# A helical minibinder on a transglycosylase SLT domain-containing protein

The surface covered by the binder lay toward the amino terminus of its target, a transglycosylase SLT domain-containing protein from a Campylobacterales bacterium. Much of it was the face of a helix, where leucine, phenylalanine and valine side chains formed a nonpolar strip bordered by lysine and glutamine. The starting design, a minibinder of 94 residues, laid two helices against this region.

Target sequence: MNLIFFRTFLLYFLLTQITFASDHAKGFKPPKVQQQLYHLAKLYHFVATKEFKGILETQLENYRPIFEKIGHKYNVPWTLLATQAYQESRWQSLIEEELEKRAKFLSEVQKSLPKNLEGKNIWALGLVAYKLGKEHFYDAQSLTALHGKNPYLWKDLKEIVPLLHYKYYYKNLRYGYANGFDAIAYVDAIQHYYNLLIEYELAMLTKESSNGAKK

Starting binder sequence: GKKKKKKEKQEKEDKKFDKEFDERMKGAEKAYRELEKQLKEVEDDDDDDEDDDDKEDEKNLLKQLLKIAKATFQDMQEFRKWVKKQRKKRKKAQ

Predicted complex (target, then binder):
């Protein structure tokens, strides 16, 4: 069994359950199921973090050129493409055509959004749109607005996306059922890997500055 | 000198990893057993209630969570065995 693949499914499932319960009611005490999922998520996060840090040290430089090439071509951060690709295939079957399709999609979503949004917010919206598909993404935005929240803020949309799983909500949506928990887990996992990659890159820059010594 | 300190640092890191992993494994095992209990309670409380769309969704979700939790626990036991093998290989190379 591929531990990386399985841990990805567990991560997104556990995190979306915790996020849904916590975000749905202010001051809400987590249900007993949520606390149990938290313990499982802690194990996954601990192991996944160790694995990705090792991958960065041993494999990133083999793939950096293609991530940078495609990121530059579509004006999408190469670090975002790298971590999305890691979530998709653990870089085990990295195909340039697939990277271009994802970068093009993310670029198109960016261009469709208001221009004054923060970068991390734009890319979270792009990632959830990629995972849900544009039609279900529009349903989620509509539902977010109906709940009096901002459909262009990831913080707000993230609270609503899990509702697409429940029949009470999706029976009245234009495009029906979507696995909103899967979509939240996808974005959360990529954000986690992205933060680790940025920390790794900053550490490398600091190490290079120290070796160069002030002159 | 430096080789002794590097070896001691590696052993300290290994012990820290094992402690944190074992703590999380204990929590994961408790979580798995609580999910089993909760699913059984939902299945045993199976009334012919007419408004059970939400209850059926909850039951299906609990079944999926339990399947994933069981598989996770088994995979993490295999992961720990793999870590021990890698440490034996590292010690032989030293």
């Amino acid at each position: 069994m591929n531990l990386i693949f399985f841990r990805t499914f567990l991560l997104y499932f556990l995190l979306t359950q915790i996020t849904f319960a916590s975000d749905h009611a202010k001051g809400f005490k987590p249900p007993k199921v949520q606390q149990q999922l938290y313990h499982l998520a802690k194990l996954y996060h601990f192991v996944a973090t160790k694995e990705f840090k090792g991958i960065l040290e041993t494999q990133l430089e083999n793939y950096r050129p293609i991530f940078e090439k495609i990121g530059h071509k579509y004006n999408v951060p190469w670090t975002l493409l790298a971590t999305q690709a890691y979530q998709e295939s653990r870089w085990q079957s990295l195909i340039e055509e697939e990277l271009e399709k994802r970068a093009k999609f993310l670029s198109e979503v960016q261009k469709s959004l208001p221009k004054n949004l923060e970068g991390k917010n734009i890319w979270a919206l792009g990632l959830v749109a990629y995972k849900l598909g544009k039609e279900h993404f529009y349903d989620a935005q509509s539902l977010t607005a109906l709940h009096g929240k901002n459909p262009y803020l990831w913080k707000d949309l993230k609270e609503i996306v899990p509702l697409l799983h429940y029949k009470y909500y999706y029976k009245n949506l234009r495009y029906g059922y979507a696995n909103g928990f899967d979509a939240i887990a996808y974005v959360d996992a990529i954000q986690h890997y992205y933060n680790l990659l940025i920390e790794y890159e900053l550490a490398m820059l600091t190490k290079e500055s120290s070796n160069g010594a002030k002159k | 000198g430096k080789k002794k300190k590097k070896k001691e640092k590696q052993e300290k890191e290994d012990k820290k990893f094992d402690k944190e992993f074992d703590e999380r494994m204990k929590g994961a095992e408790k979580a798995y057993r609580e999910l089993e209990k909760q699913l059984k309670e939902v299945e045993d409380d199976d009334d012919d209630d007419e408004d059970d769309d939400d209850k059926e969704d909850e039951k299906n979700l609990l079944k999926q969570l339990l399947k994933i939790a069981k598989a996770t626990f088994q995979d993490m036991q295999e992961f720990r065995k793999w870590v021990k093998k890698q440490r034996k290989k590292r010690k032989k190379a030293q």

All structures and outcomes were computed rather than measured, with each swap judged from a prediction of the complex. Every candidate was built from the best design so far, called the template, and compared with it.

## Beside the target's Val33 and Leu40

The first candidate carried L35H, in the binder's first helix, and was predicted to lose affinity. In the template, Leu35 rested against the target's Val33, pairing two aliphatic side chains. With histidine there, the binder could not be placed reliably on the target, so no new contacts could be read. A polar ring was presumably a poorer partner for valine, and leucine was kept.

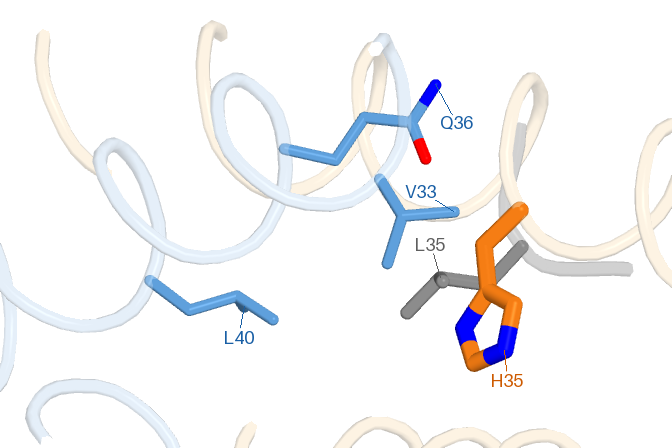
L35H overlaid on the template's pose, with the old side chain in gray, the new one in orange and the target's Val33, Gln36 and Leu40 in blue. In every panel, a dashed line is a polar contact in that particular model; only those that persist from model to model count as bonds in the text.

Predicted affinity for the A69R candidate went down sharply. Ala69, in the binder's second helix, had set its methyl group against the target's Leu40, whereas the arginine version yielded no trustworthy arrangement of the two chains. A site fitted to alanine probably offered neither room for a long side chain nor compensation for burying its charge. The template was unchanged.

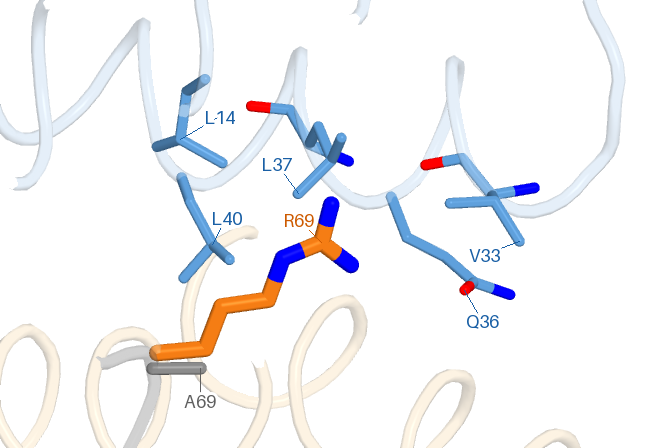
A69R overlaid on the template's pose, near the target's Val33, Gln36, Leu37 and Leu40.

Set against L35E, the template remained by far the better predicted binder. The swap removed the leucine that had met the target's Val33, and the position of the binder again became uncertain. A carboxylate is costly to strip of water, which could explain why glutamate fared even worse than histidine. Both results suggested a need for a nonpolar side chain, and the binder kept Leu35.

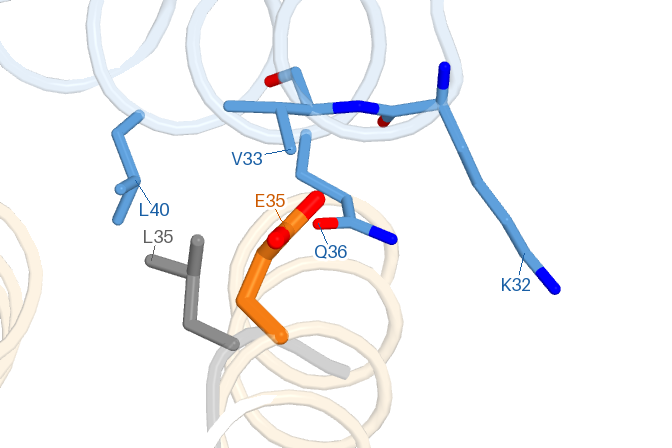
L35E overlaid on the template's pose, with the target's Lys32, Val33, Gln36 and Leu40.

Taken alone, the A69L candidate was expected to bind less tightly than the template. Leucine might have seemed a natural partner for the target's Leu40, but the alanine contact gave way to a complex too uncertain to interpret. Since both a nonpolar and a charged replacement had failed, size was the likely shared problem, with arginine's length or charge adding a further penalty. Alanine stayed.

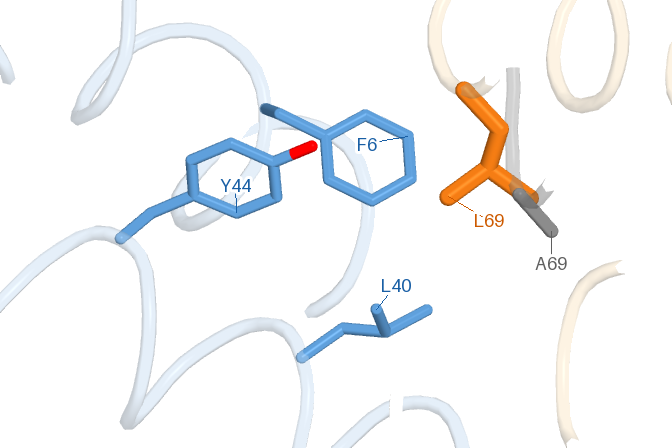
A69L shown with the target's Phe6, Leu40 and Tyr44.

## Around the target's Leu3, Leu43 and Phe46

According to the model, D75G probably boosted affinity for the target. Asp75, in the binder's second helix, had lain against the target's Leu3, while the glycine only grazed the target's Phe5. So faint a contact was unlikely to explain the gain. More plausibly, removing a charge from beside the target's nonpolar amino terminus outweighed glycine's usual cost to helix stability. This candidate became the template.

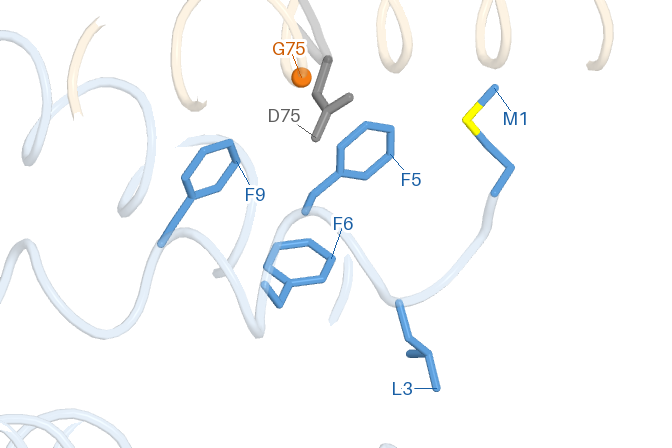
D75G shown with the target's Met1, Leu3, Phe5, Phe6 and Phe9.

The F21E candidate suffered a large loss of predicted affinity. In the template, Phe21 of the first helix covered the target's Leu43 and Val47, part of the nonpolar strip. No dependable binding geometry emerged with glutamate. Trading a broad hydrophobic ring for a charged group probably left that strip without a suitable partner, and the swap was dropped.

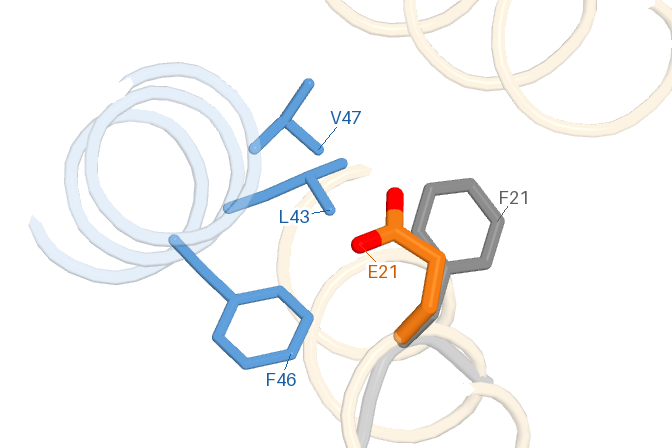
F21E overlaid on the template's pose, beside the target's Leu43, Phe46 and Val47.

Predicted affinity for the M76S candidate went up. Met76, in the binder's second helix, had reached the target's Leu43, Tyr44 and Val47, whereas serine touched only Leu43. The binder also shifted, so that its Asp54 lay against the target's His24 and formed a hydrogen bond with it, and its Leu61 met the target's Phe13. The shorter side chain may have let the helix settle more favorably along its length, despite the local loss of contact. M76S joined D75G in the template.

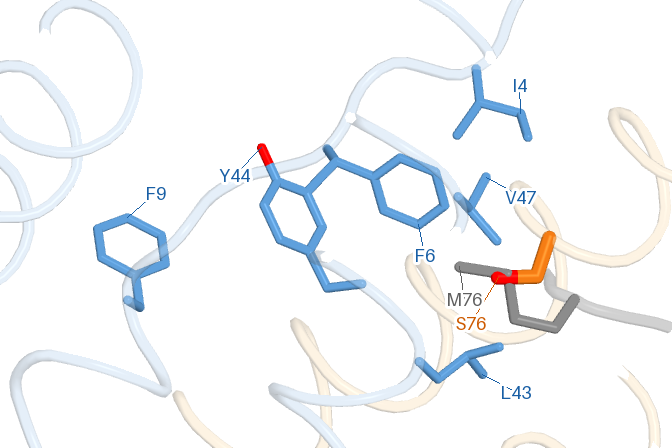
M76S shown with nearby target residues, including Leu43, Tyr44 and Val47.

When S76P was tried, the template remained the better binder in the prediction. Proline kept the contact with the target's Leu43 and recovered one with Val47. However, the binder moved again, parting its Asp54 from the target's His24 and its Leu61 from the target's Phe13. Proline lacks a backbone amide hydrogen and tends to bend helices, which might have disturbed the fit that serine allowed. As with methionine, more local contact did not mean a better design, and serine was retained.

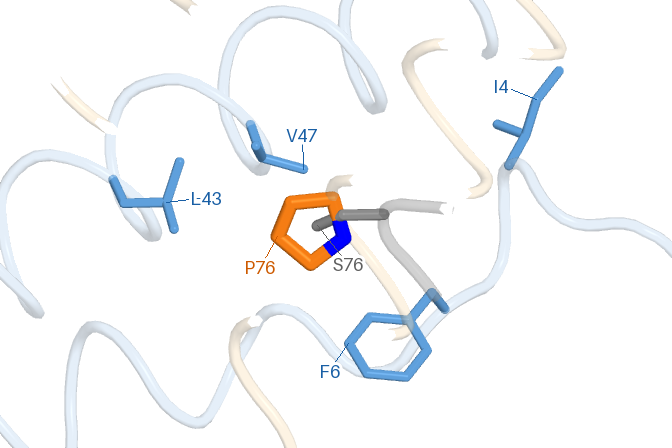
S76P shown with the target's Ile4, Phe6, Leu43 and Val47.

On its own, R24W was expected to make binding much weaker than the template's. Arg24, in the binder's first helix, had stretched across the target's Lys42, Leu43 and Phe46. With tryptophan, the model found no convincing way to seat the binder. A rigid double ring probably could not follow the path of arginine's slender, flexible chain, and it was not carried forward.

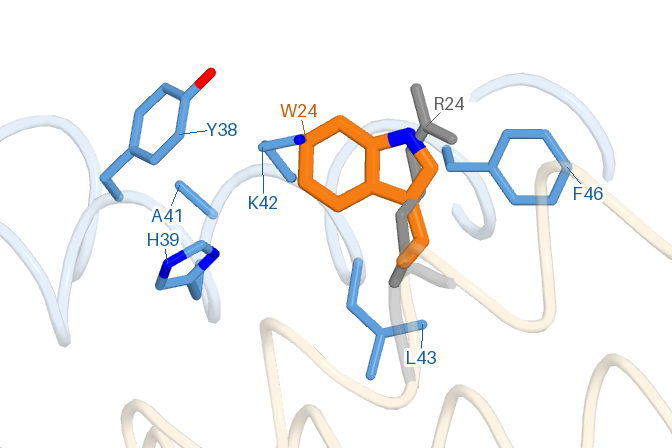
R24W overlaid on the template's pose, near the target's His39, Lys42, Leu43 and Phe46.

By the model's estimate, R24K probably did little to alter affinity. Lysine lay against the target's Lys42, Leu43 and Phe46 just as arginine had. Together with the tryptophan result, this suggested that a long, flexible chain with a positive tip suited the site, and that arginine's guanidinium group was dispensable. With no clear gain, the template kept Arg24.

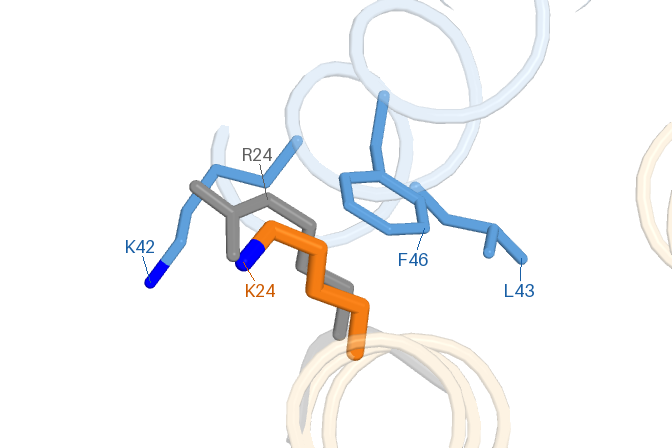
R24K shown with the target's Lys42, Leu43 and Phe46.

The E20Q candidate kept roughly the same predicted affinity. Glu20, in the binder's first helix, leaned on the target's Phe46, and the similarly shaped glutamine did likewise, so charge seemed unimportant there. Elsewhere, the binder's Asp54 lost its hydrogen bond and other contact with the target's His24. That loss carried no evident cost, which cautioned against crediting this pair alone for the gain from M76S. Glutamate remained.

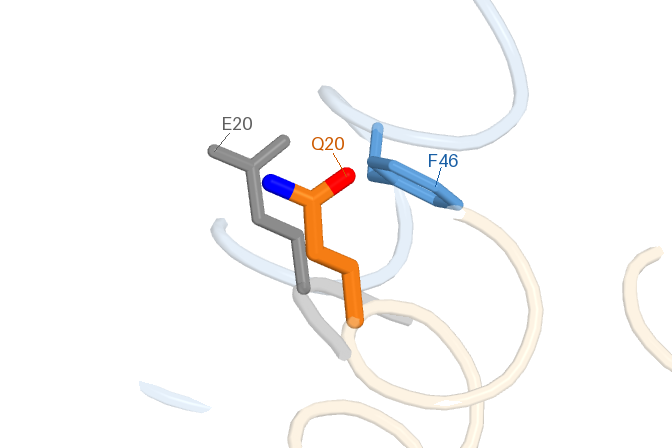
E20Q shown beside the target's Phe46.

## The middle of the binder's second helix

Predicted affinity for the L66V candidate rose. Neither leucine nor valine at this position made a consistent contact with the target, but the binder's Asp57 gained a backbone hydrogen bond to the target's His165. The smaller, branched side chain may have acted indirectly through the binder's own packing, although the contacts did not reveal how. The template now carried L66V/D75G/M76S.

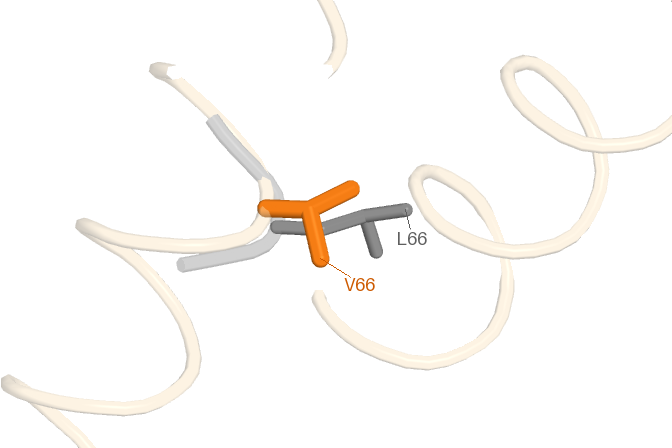
L66V in close-up, with no target residue near enough to be drawn.

Compared with L61Y, the template was predicted to be much the better binder. Leu61 had nestled against the target's Phe13 and Phe181, whereas tyrosine met Phe28, Pro30 and Pro31 of the target in a shifted pose. The binder's Glu34 gained a hydrogen bond to the target's Gln36, and its Asp57 and Leu62 reached the target's Phe28 and Pro31, respectively. In exchange, its Asp53 left the target's Lys167, and its Asp54 lost both packing and hydrogen bonding with the target's His24. The larger, hydroxyl-bearing ring apparently did not fit the leucine site, and the new contacts did not make up for the displacement. Leucine was kept.

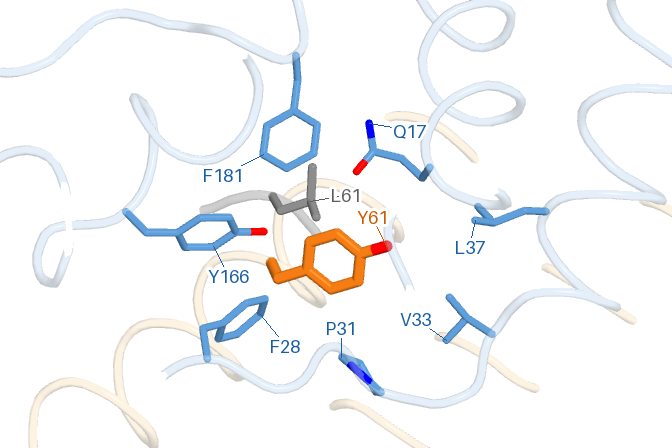
L61Y shown with nearby target residues, including Phe28, Pro31, Tyr166 and Phe181.

## The binder's first helix over the target's Phe46

Taken by itself, the F21I candidate was expected to bind about as tightly as the template. The binder's Phe21 by then touched the target's Phe46 and Val47, and isoleucine retained only the Phe46 contact. Set beside the heavy penalty for glutamate, this implied that hydrophobic character mattered more here than an aromatic ring. The template kept phenylalanine.

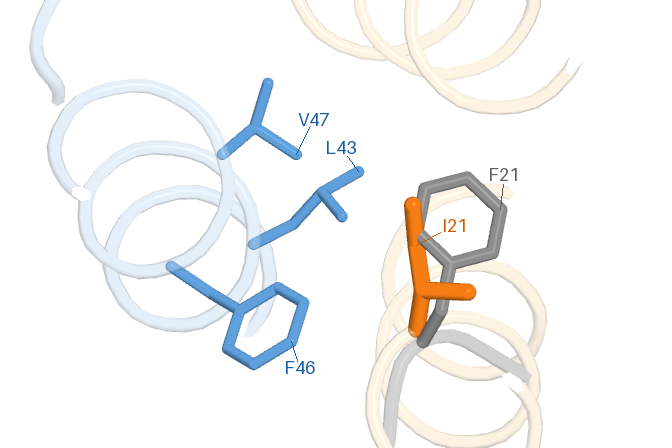
F21I shown with the target's Leu43, Phe46 and Val47.

Tried again on the newer template, E20Q probably left affinity about where it was, according to the model. Either side chain rested on the target's Phe46, and this time no contacts were lost elsewhere. The agreement between two backgrounds strengthened the inference that this contact needed no negative charge. The swap was again left out.

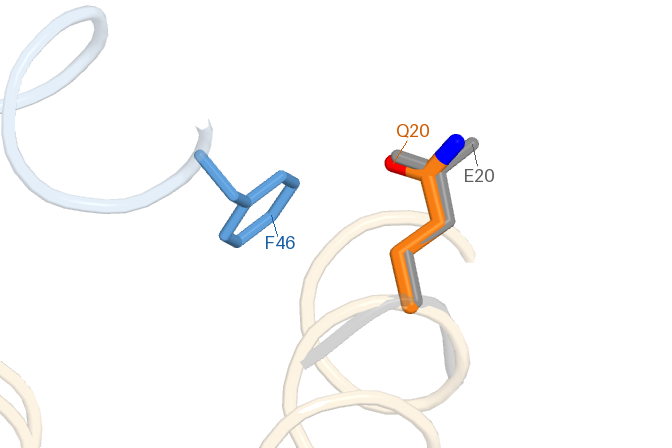
E20Q in close-up with the target's Phe46.

The F17Y candidate lost predicted affinity. Like the binder's Phe17, tyrosine lay against the target's Phe46 and Lys50, and the binder's Phe21 even gained a contact with the target's Leu43. The contacts therefore did not explain the decline. One possibility was that the added hydroxyl group was partly shielded from water without finding a partner. Phenylalanine stayed.

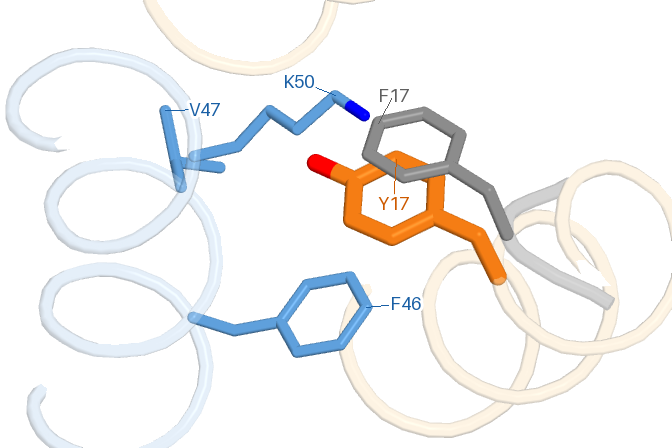
F17Y shown with the target's Phe46, Val47 and Lys50.

## The whole interface

The best design overall carried L66V/D75G/M76S. It was predicted to bind far better than the starting design, and its interface was modelled with confidence.

Final binder sequence: GKKKKKKEKQEKEDKKFDKEFDERMKGAEKAYRELEKQLKEVEDDDDDDEDDDDKEDEKNLLKQLVKIAKATFQGSQEFRKWVKKQRKKRKKAQ

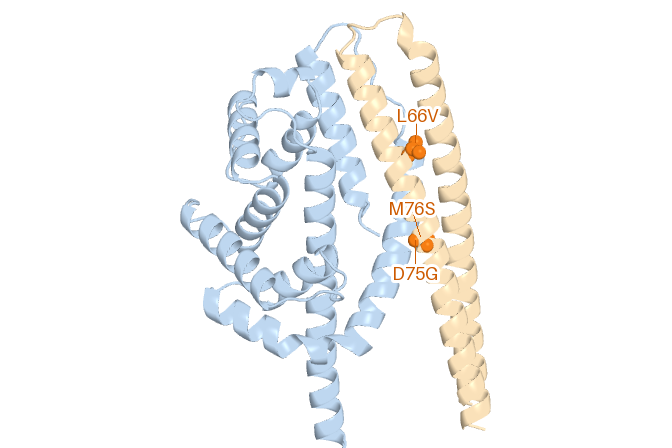
The whole final complex, with the target in pale blue, the binder in pale orange and the side chains changed by L66V/D75G/M76S as orange spheres.

The predictions favored a binder that covered the target's nonpolar surface with hydrophobic side chains of fitting size. On the binder's first helix, that meant phenylalanine at 17 and phenylalanine or isoleucine at 21 against the target's Phe46, with leucine at 35 against the target's Val33. Position 24 accepted flexible arginine or lysine across the target's Lys42, Leu43 and Phe46, and position 20 accepted glutamate or glutamine.

On the second helix, the predictions favored leucine at 61 against the target's Phe13 and Phe181, valine at 66 without steady target contact, and small residues at 69, 75 and 76, namely alanine, glycine and serine. The binder's Leu65, Ile68, Thr72 and Phe79 extended the packing. Its Gln38, Asp54, Asp57 and Gln64 supplied hydrogen bonds, and its Asp53 formed a salt bridge with the target's Lys167, although none of these supporting positions was varied.

The changes to avoid, by the same predictions, were a negative charge at binder position 21 or 35, histidine at 35, added bulk at 69, tryptophan at 24, tyrosine at 17 or 61, and proline in place of serine at 76. Every retained swap made a side chain smaller, so the modelled interface favored keeping the main hydrophobic contacts while trimming selected residues along the second helix.